# Interface edits in a minibinder against a Bacteroidota tetratricopeptide repeat protein

The binder covered a largely helical surface of its target, a tetratricopeptide repeat protein from Bacteroidota, where nonpolar patches lay among amide and acidic side chains. All structures and outcomes described here were computed, and none was measured in an assay.

Target sequence: MKRYYLLIASVLVLGASCSGPGKNGQTEMTVQDSIVSMENSLFNDSGTQIKRADAVKLIDLYKKYAKENPQDSLAPVYLFRAADISMNIQRPVRTIALFNKIMTEYPDYEKVSSIMFLKAFVYEDQLHDLDKAKRYYEEFLEKYPESDFADDAEVSLKNLGKTPEELIKEFEENNEQ

Starting binder, 70 residues: DDDDDDDDDEEKQDLVNFFLWVQYKLSDPDVDEDEVTEEIKKKFEKFYKGMSSPKLKRRALAMFKVFMKR

Predicted complex (target, then binder):
Amino acid sequence: MKRYYLLIASVLVLGASCSGPGKNGQTEMTVQDSIVSMENSLFNDSGTQIKRADAVKLIDLYKKYAKENPQDSLAPVYLFRAADISMNIQRPVRTIALFNKIMTEYPDYEKVSSIMFLKAFVYEDQLHDLDKAKRYYEEFLEKYPESDFADDAEVSLKNLGKTPEELIKEFEENNEQ
Amino acid sequence: DDDDDDDDDEEKQDLVNFFLWVQYKLSDPDVDEDEVTEEIKKKFEKFYKGMSSPKLKRRALAMFKVFMKR
């Protein structure tokens, strides 16, 4: 479930404390320090607006961390956070590239099945490529029939091509009650 | 007319901000998952009722479903 991506692994890195002081003796922040600072600034601040440029910066920091620490258990977690932001700011081609990167480089990451579903979802929702969306939903169901998203993929296949207004009406009729 | 860049800039930003907040809340390893889920559902209902763009409303519903089930 979602708790597991929060629950980290116990990394086996005893002793290799990543919280070492800055290398130059000046206040130069590590990539991870920059991530934490930016997450706190963007998500815990009193501001109600997150600028697109700041979201892009945070995506880039996540990607940089994963590139520099490819064997760290946080690498696929941060790449997934980058993909989530990328999807949210409507960069579907880049979002799919991040999903493909995670599936290729971290095939044992626990969210890979969810990522395969989300790839089909991005094709449907943001790229409006219904042929690819159908194919990827079907491929997902074949590979992960026991996923928590299996029912959602089946519903998506049945509803493929409905307009936003149709889907909103059906959702509001079924769920507001 | 490639249009979806102008009309919904504020609602687009609001959608981005809401789901970034959701992502952050779900990333906290010490939080009670049930309490966070309830808080997110409550705030989503209020956020959704304030939206007007059908395209962005459809996206909000789809993203909410995805985030709450991951």

Binder helix 1 lay against target Phe43, Ile50, Ile85 and Asn88. Helix 3 crossed target Leu118, Phe121 and Phe171 and formed salt bridges with nearby carboxylates. Each round edited the baseline, the best design up to that point.

## 1. V16Y + S27D

V16Y + S27D, both in helix 1, was predicted to weaken binding. Binder Val16 had rested against target Asn88, while binder Ser27 only grazed target Arg81. Tyrosine may have been too bulky, but the variant could not be placed reliably enough to tell.

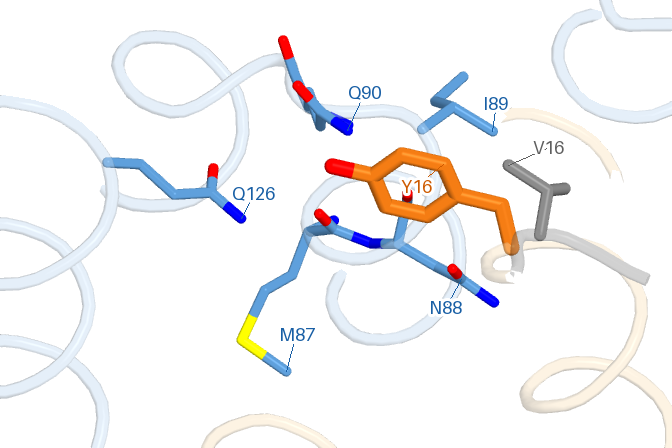
V16Y overlaid on the earlier pose near target Asn88 and Gln90, with the old side chain gray, the new one orange and target residues blue. These views use one predicted model apiece and draw its polar contacts as dashes; the description keeps to bonds found in a majority of the models.

## 2. R58I + K69F

R58I + K69F sharply reduced predicted binding. Binder Arg58 in helix 3 and Lys69 in the following loop had formed salt bridges with target Glu124 and Asp152, respectively. No dependable pose emerged, plausibly because nonpolar side chains cannot pair with carboxylates.

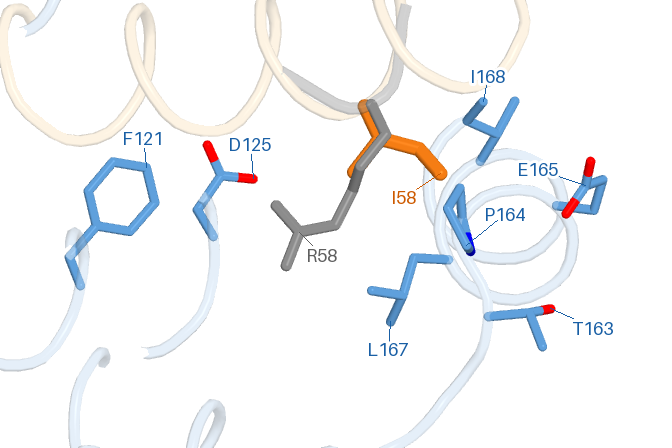
R58I overlaid on the earlier pose near target Phe121, Asp125, Leu167 and Ile168.

## 3. L26Y + D28L

L26Y + D28L, in helix 1 and the loop after it, underperformed in silico. Neither original residue had touched the target consistently, and the variant's placement was uncertain, so the contacts did not explain the loss.

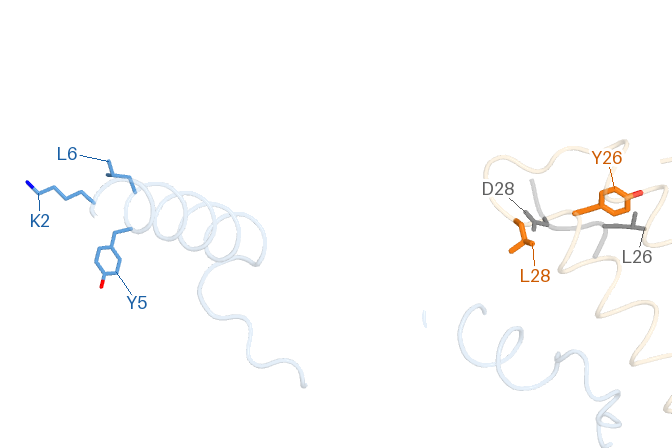
L26Y + D28L with target Lys2, Tyr5 and Leu6.

## 4. F19Y + R70Y

F19Y + R70Y was predicted to diminish binding. Binder Phe19 in helix 1 had brushed target Asn88, and the binder's terminal Arg70 had just reached target Lys111. With such marginal contacts and no trustworthy new pose, the cause remained unclear.

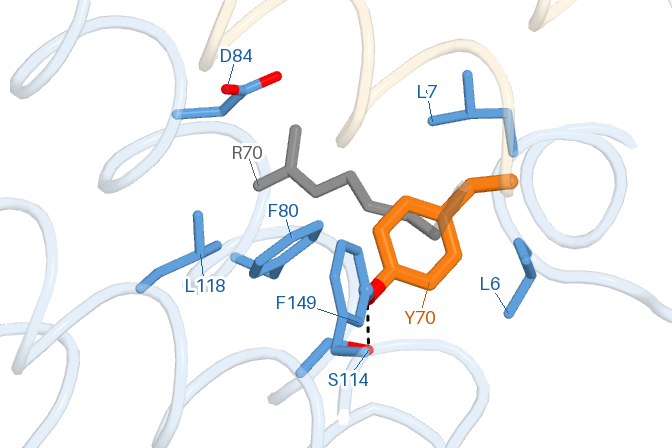
R70Y with target Phe80, Ser114, Leu118 and Phe149.

## 5. F19H + M68Q

Predicted binding was reduced by F19H + M68Q. Binder Phe19 had lain at the edge of target Asn88, and binder Met68 in helix 3 had no lasting target contact. Both edits added polarity, which may have disturbed the binder's own packing, though no reliable complex was available to inspect.

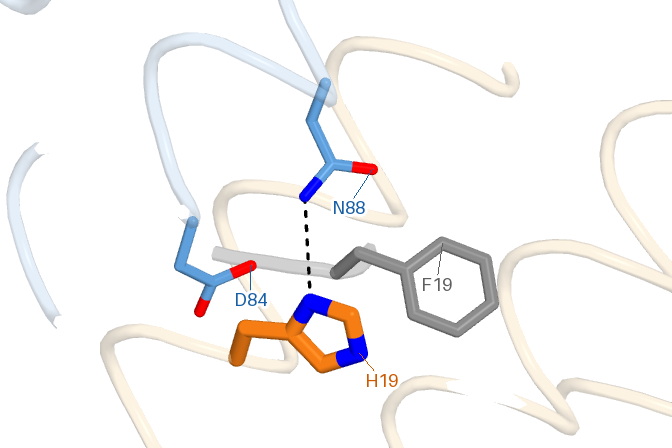
F19H with target Asp84 and Asn88.

## 6. Q23H + Y24R

Q23H + Y24R, in helix 1, was predicted to strengthen binding and became the baseline. Binder His23 kept glutamine's contact with target Arg81, added packing against target Phe80 and hydrogen-bonded to target Asp84. Its flat, polar ring appeared to suit neighboring aromatic and acidic groups.

Binder Arg24 stayed against target Phe43, exchanged tyrosine's hydrogen bond to target Asn44 for one to Asn40, and brought a positive charge beside target Glu39. Either edit could have driven the gain.

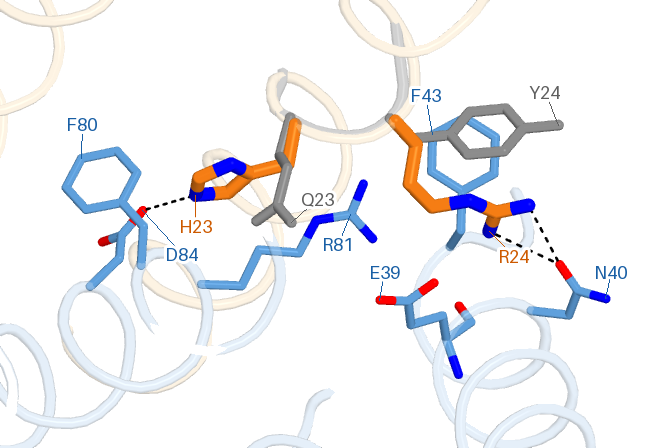
Q23H + Y24R with target Glu39, Asn40, Phe43, Phe80, Arg81 and Asp84, the old binder overlaid on the new pose.

## 7. L15M + A62Y

L15M + A62Y was predicted to destabilize the complex severely. Binder Leu15 in helix 1 had contacted target Asn88, and binder Ala62 in helix 3 had sat against target Phe121. The variant's pose was unresolved, but a tyrosine ring could have crowded a space suited to a methyl group.

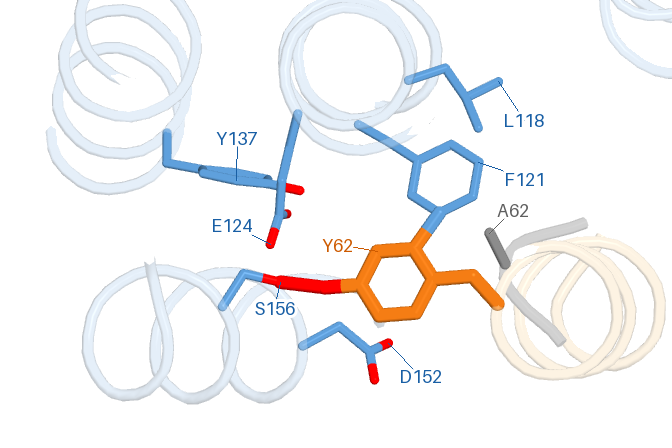
A62Y with target Leu118, Phe121 and Glu124.

## 8. D8S + F19L

D8S + F19L, both in helix 1, greatly underperformed in silico. Binder Asp8 had no regular target partner, and binder Phe19 only skimmed target Asp84 and Asn88. No convincing pose accounted for the drop. Tyrosine, histidine and leucine at position 19 had each accompanied a loss, suggesting a preference for phenylalanine, although none was tested alone.

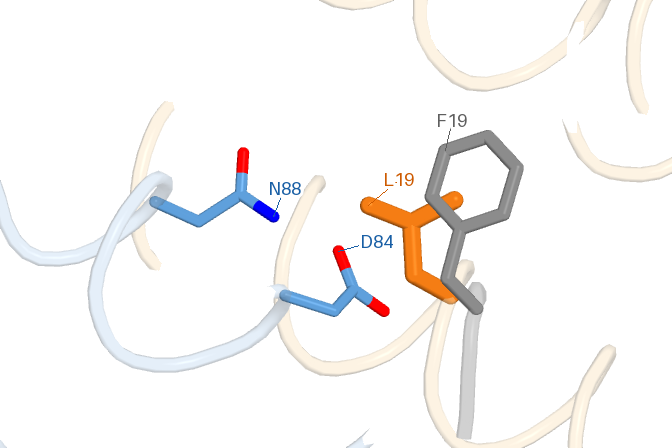
F19L with target Asp84 and Asn88.

## 9. D6A + M63G

With D6A + M63G, predicted binding was greatly reduced. Binder Asp6, in the N-terminal loop, had made no persistent contact, whereas binder Met63 in helix 3 had nestled against target Asp84, Met87 and Leu118. Glycine probably emptied that space and loosened the helix, though the new arrangement was uncertain.

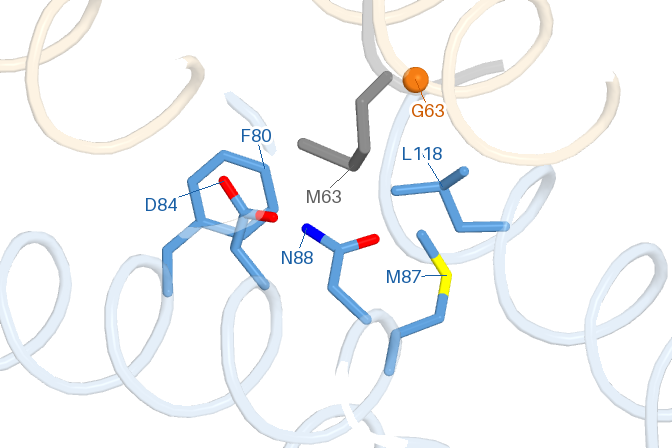
M63G overlaid on the earlier pose near target Asp84, Met87 and Leu118.

## 10. D5Q + R58Q

D5Q + R58Q was predicted to weaken binding substantially. In the binder's N-terminal loop, Gln5 lost aspartate's contact with target Gln90. Binder Gln58 still lay against target Leu167 and Ile168, but lost arginine's contact with target Phe121 and its salt bridges to Glu124 and Asp125, and the pose shifted. This suggested that position 58 needed charge as well as packing.

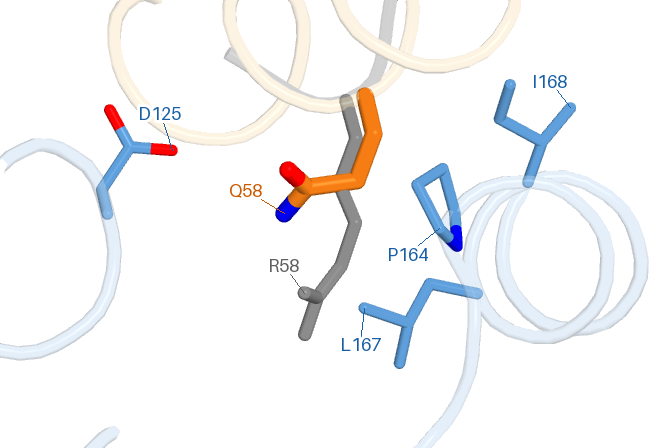
R58Q with target Asp125, Pro164, Leu167 and Ile168, the old binder overlaid on the new pose.

## 11. D14Y + R70Y

D14Y + R70Y markedly diminished predicted binding and left the pose undefined. Binder Asp14 in helix 1 had hydrogen-bonded to target Gln49, a geometry the longer tyrosine may not have reproduced. Binder Arg70 had bonded to target Asp148 through its own backbone, so the role of its side chain was less clear.

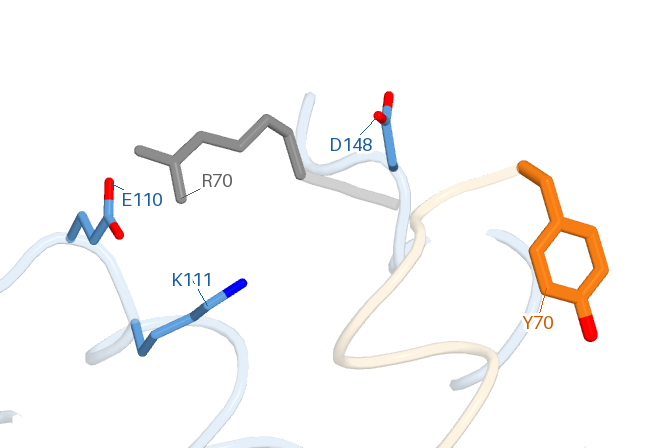
R70Y overlaid on the earlier pose near target Glu110, Lys111 and Asp148.

## 12. H23E + K69R

H23E + K69R underperformed in silico by a wide margin. Binder His23 had hydrogen-bonded to target Asp84, which glutamate would be expected to repel. Binder Lys69 had paired with target Asp152, and arginine kept that charge in a different shape. Without a credible pose, repulsion was only a plausible explanation.

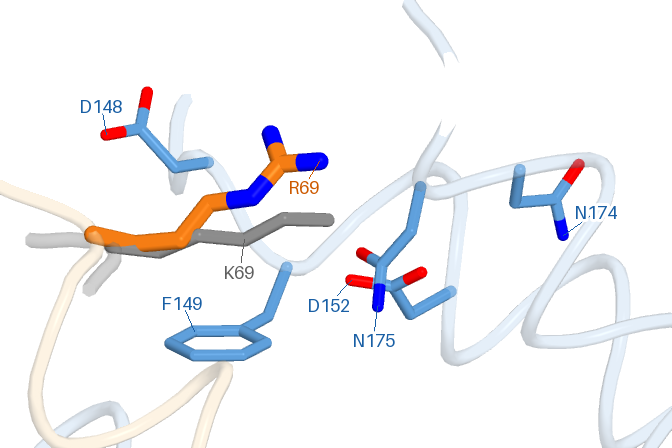
K69R with target Asp148, Phe149 and Asp152.

## 13. M63Q + F67V

M63Q + F67V, in helix 3, was predicted to stabilize the complex and was carried forward. Where methionine had offered only packing, binder Gln63 hydrogen-bonded to target Asn88 and to the side chain and backbone of target Asp84. An amide of similar reach apparently suited this polar patch.

Binder Val67 settled against target Phe80, which phenylalanine had only grazed, and the binder backbone at positions 67 and 69 gained hydrogen bonds to target Lys111. The smaller side chain may have allowed a closer approach, but the edits were not tested separately.

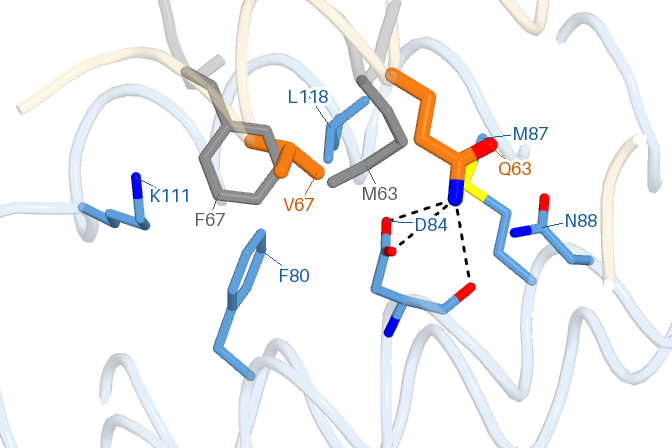
M63Q + F67V with target Phe80, Asp84, Asn88 and Lys111.

## 14. R59K + K69D

R59K + K69D was predicted to diminish binding steeply. Binder Arg59 in helix 3 had formed a salt bridge with target Asp125 and a hydrogen bond with target Gln90, a network that lysine may not span. Binder Lys69 had paired with target Asp148, so aspartate likely introduced repulsion. The variant could not be positioned with confidence.

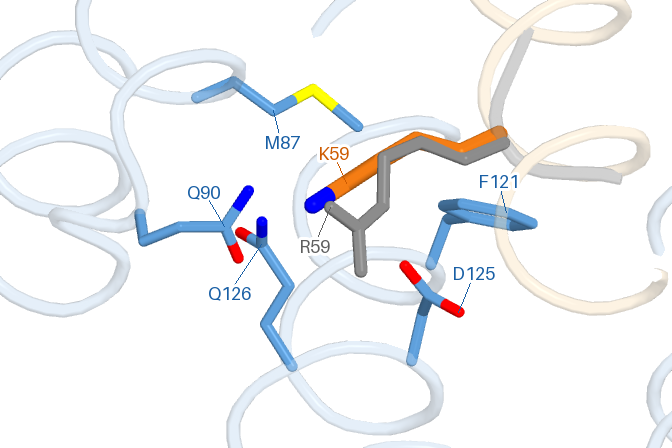
R59K overlaid on the earlier pose near target Met87, Gln90, Phe121 and Asp125.

## 15. K12R + F44L

K12R + F44L reduced predicted binding. In helix 1, binder Arg12 kept lysine's contact with target Gln90 and also reached target Asn88. In helix 2, binder Leu44 lost phenylalanine's faint contact with target Gln177. Packing against target Glu39, Phe149 and Glu172 diminished elsewhere, perhaps outweighing the local gain.

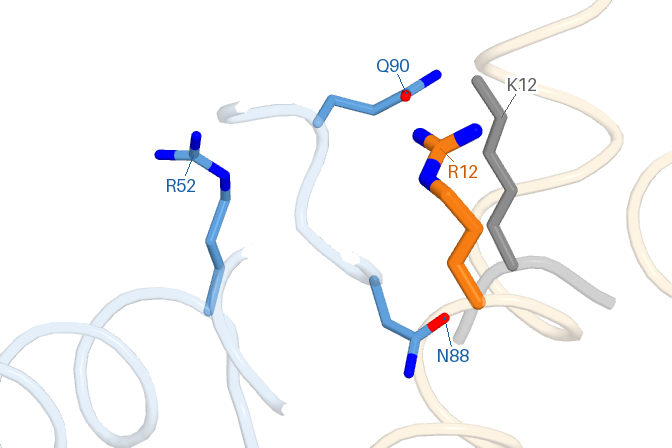
K12R with target Arg52, Asn88 and Gln90.

## 16. A62W + Q63N

A62W + Q63N, in helix 3, was predicted to destabilize the complex strongly. Binder Trp62 kept alanine's contact with target Phe121 but traded target Phe171 for Phe117, and the binder shifted. Binder Asn63 still bonded to target Asn88 but lost glutamine's hydrogen bonds to target Asp84. Excess bulk at 62 and insufficient reach at 63 could both have contributed.

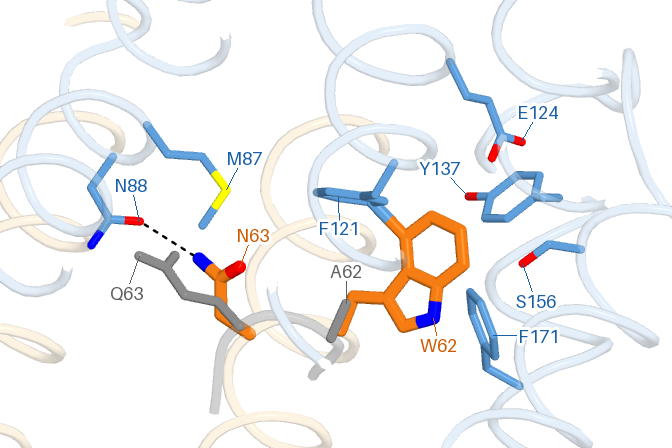
A62W + Q63N with target Met87, Asn88, Phe121 and Phe171.

## 17. K12A + L20I

K12A + L20I, in helix 1, was predicted to boost binding and became the baseline. Binder Ile20 kept leucine's contact with target Ile85 and exchanged target Phe43 and Ile50 for Glu39, Leu42 and Leu58, suggesting that its branching suited this mostly nonpolar patch.

Binder Ala12 gave up lysine's contact with target Gln90 and scarcely reached target Asn88. Meanwhile, binder Arg24 gained a salt bridge to target Glu39, and binder Arg59 gained hydrogen bonds to target Asn88 and the Met87 backbone. Neither edit could be credited alone.

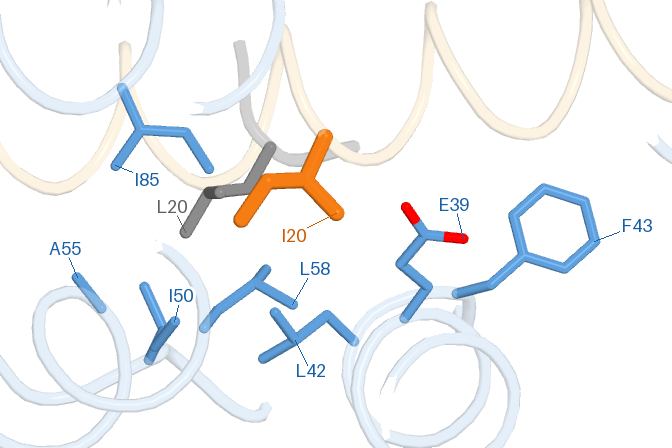
L20I with target Glu39, Leu42, Leu58 and Ile85.

## 18. D28P + R58E

Predicted binding was drastically reduced by D28P + R58E, and no reliable pose was found. Binder loop residue Asp28 had no stable target contact, although proline could have constrained the loop. Binder Arg58 had paired with target Glu124, so reversing its charge probably caused repulsion, consistent with the losses that accompanied isoleucine and glutamine there.

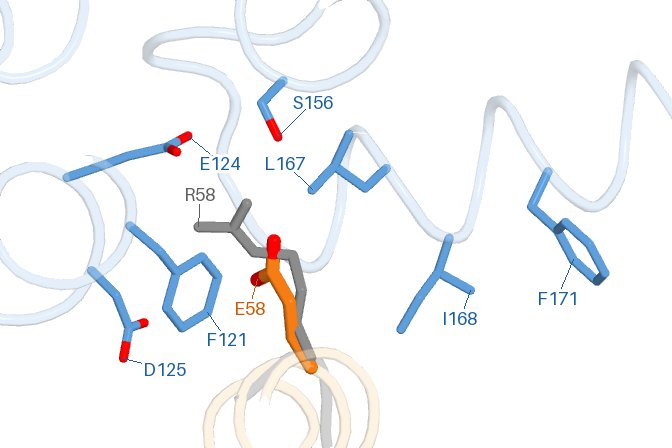
R58E with target Phe121, Glu124 and Asp125.

## The best design and what the target favors

The round 17 design, carrying K12A + L20I + Q23H + Y24R + M63Q + F67V, was best overall. It far outperformed the starting binder in silico, and its interface was modelled with confidence.

Final sequence: DDDDDDDDDEEAQDLVNFFIWVHRKLSDPDVDEDEVTEEIKKKFEKFYKGMSSPKLKRRALAQFKVVMKR

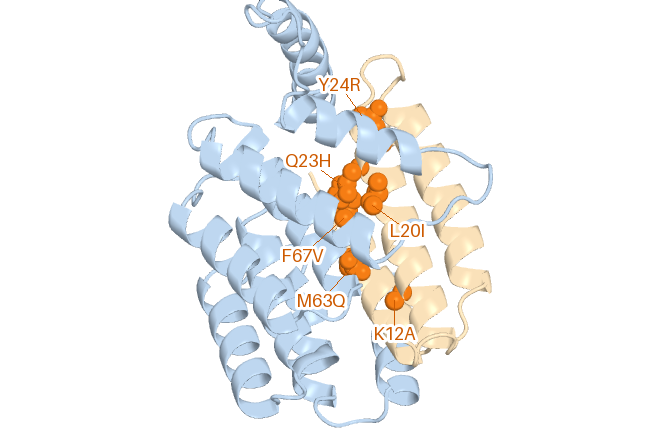
The final complex, with the target pale blue, the binder pale orange and side chains that differ from the start as orange spheres.

Because edits came in pairs, preferences at single positions remained inferences. On binder helix 1, the predictions favored branched nonpolar residues at 16 and 20 around target Ile85, and retention of phenylalanine at 19. They also favored histidine at 23 for target Phe80 and Asp84, and arginine at 24 for target Glu39 and Asn40.

On helix 3 and the tail, they favored arginines at 58 and 59 for target Glu124 and Asp125, and a small residue at 62 against target Phe121 and Phe171. Glutamine at 63 suited target Asp84 and Asn88, valine at 67 suited target Phe80, and lysine at 69 suited target Asp148. The predictions argued against removing or reversing the positive charges at 58 and 69, placing an acid at 23, adding large aromatics at 16 or 62, and shortening the side chain at 63.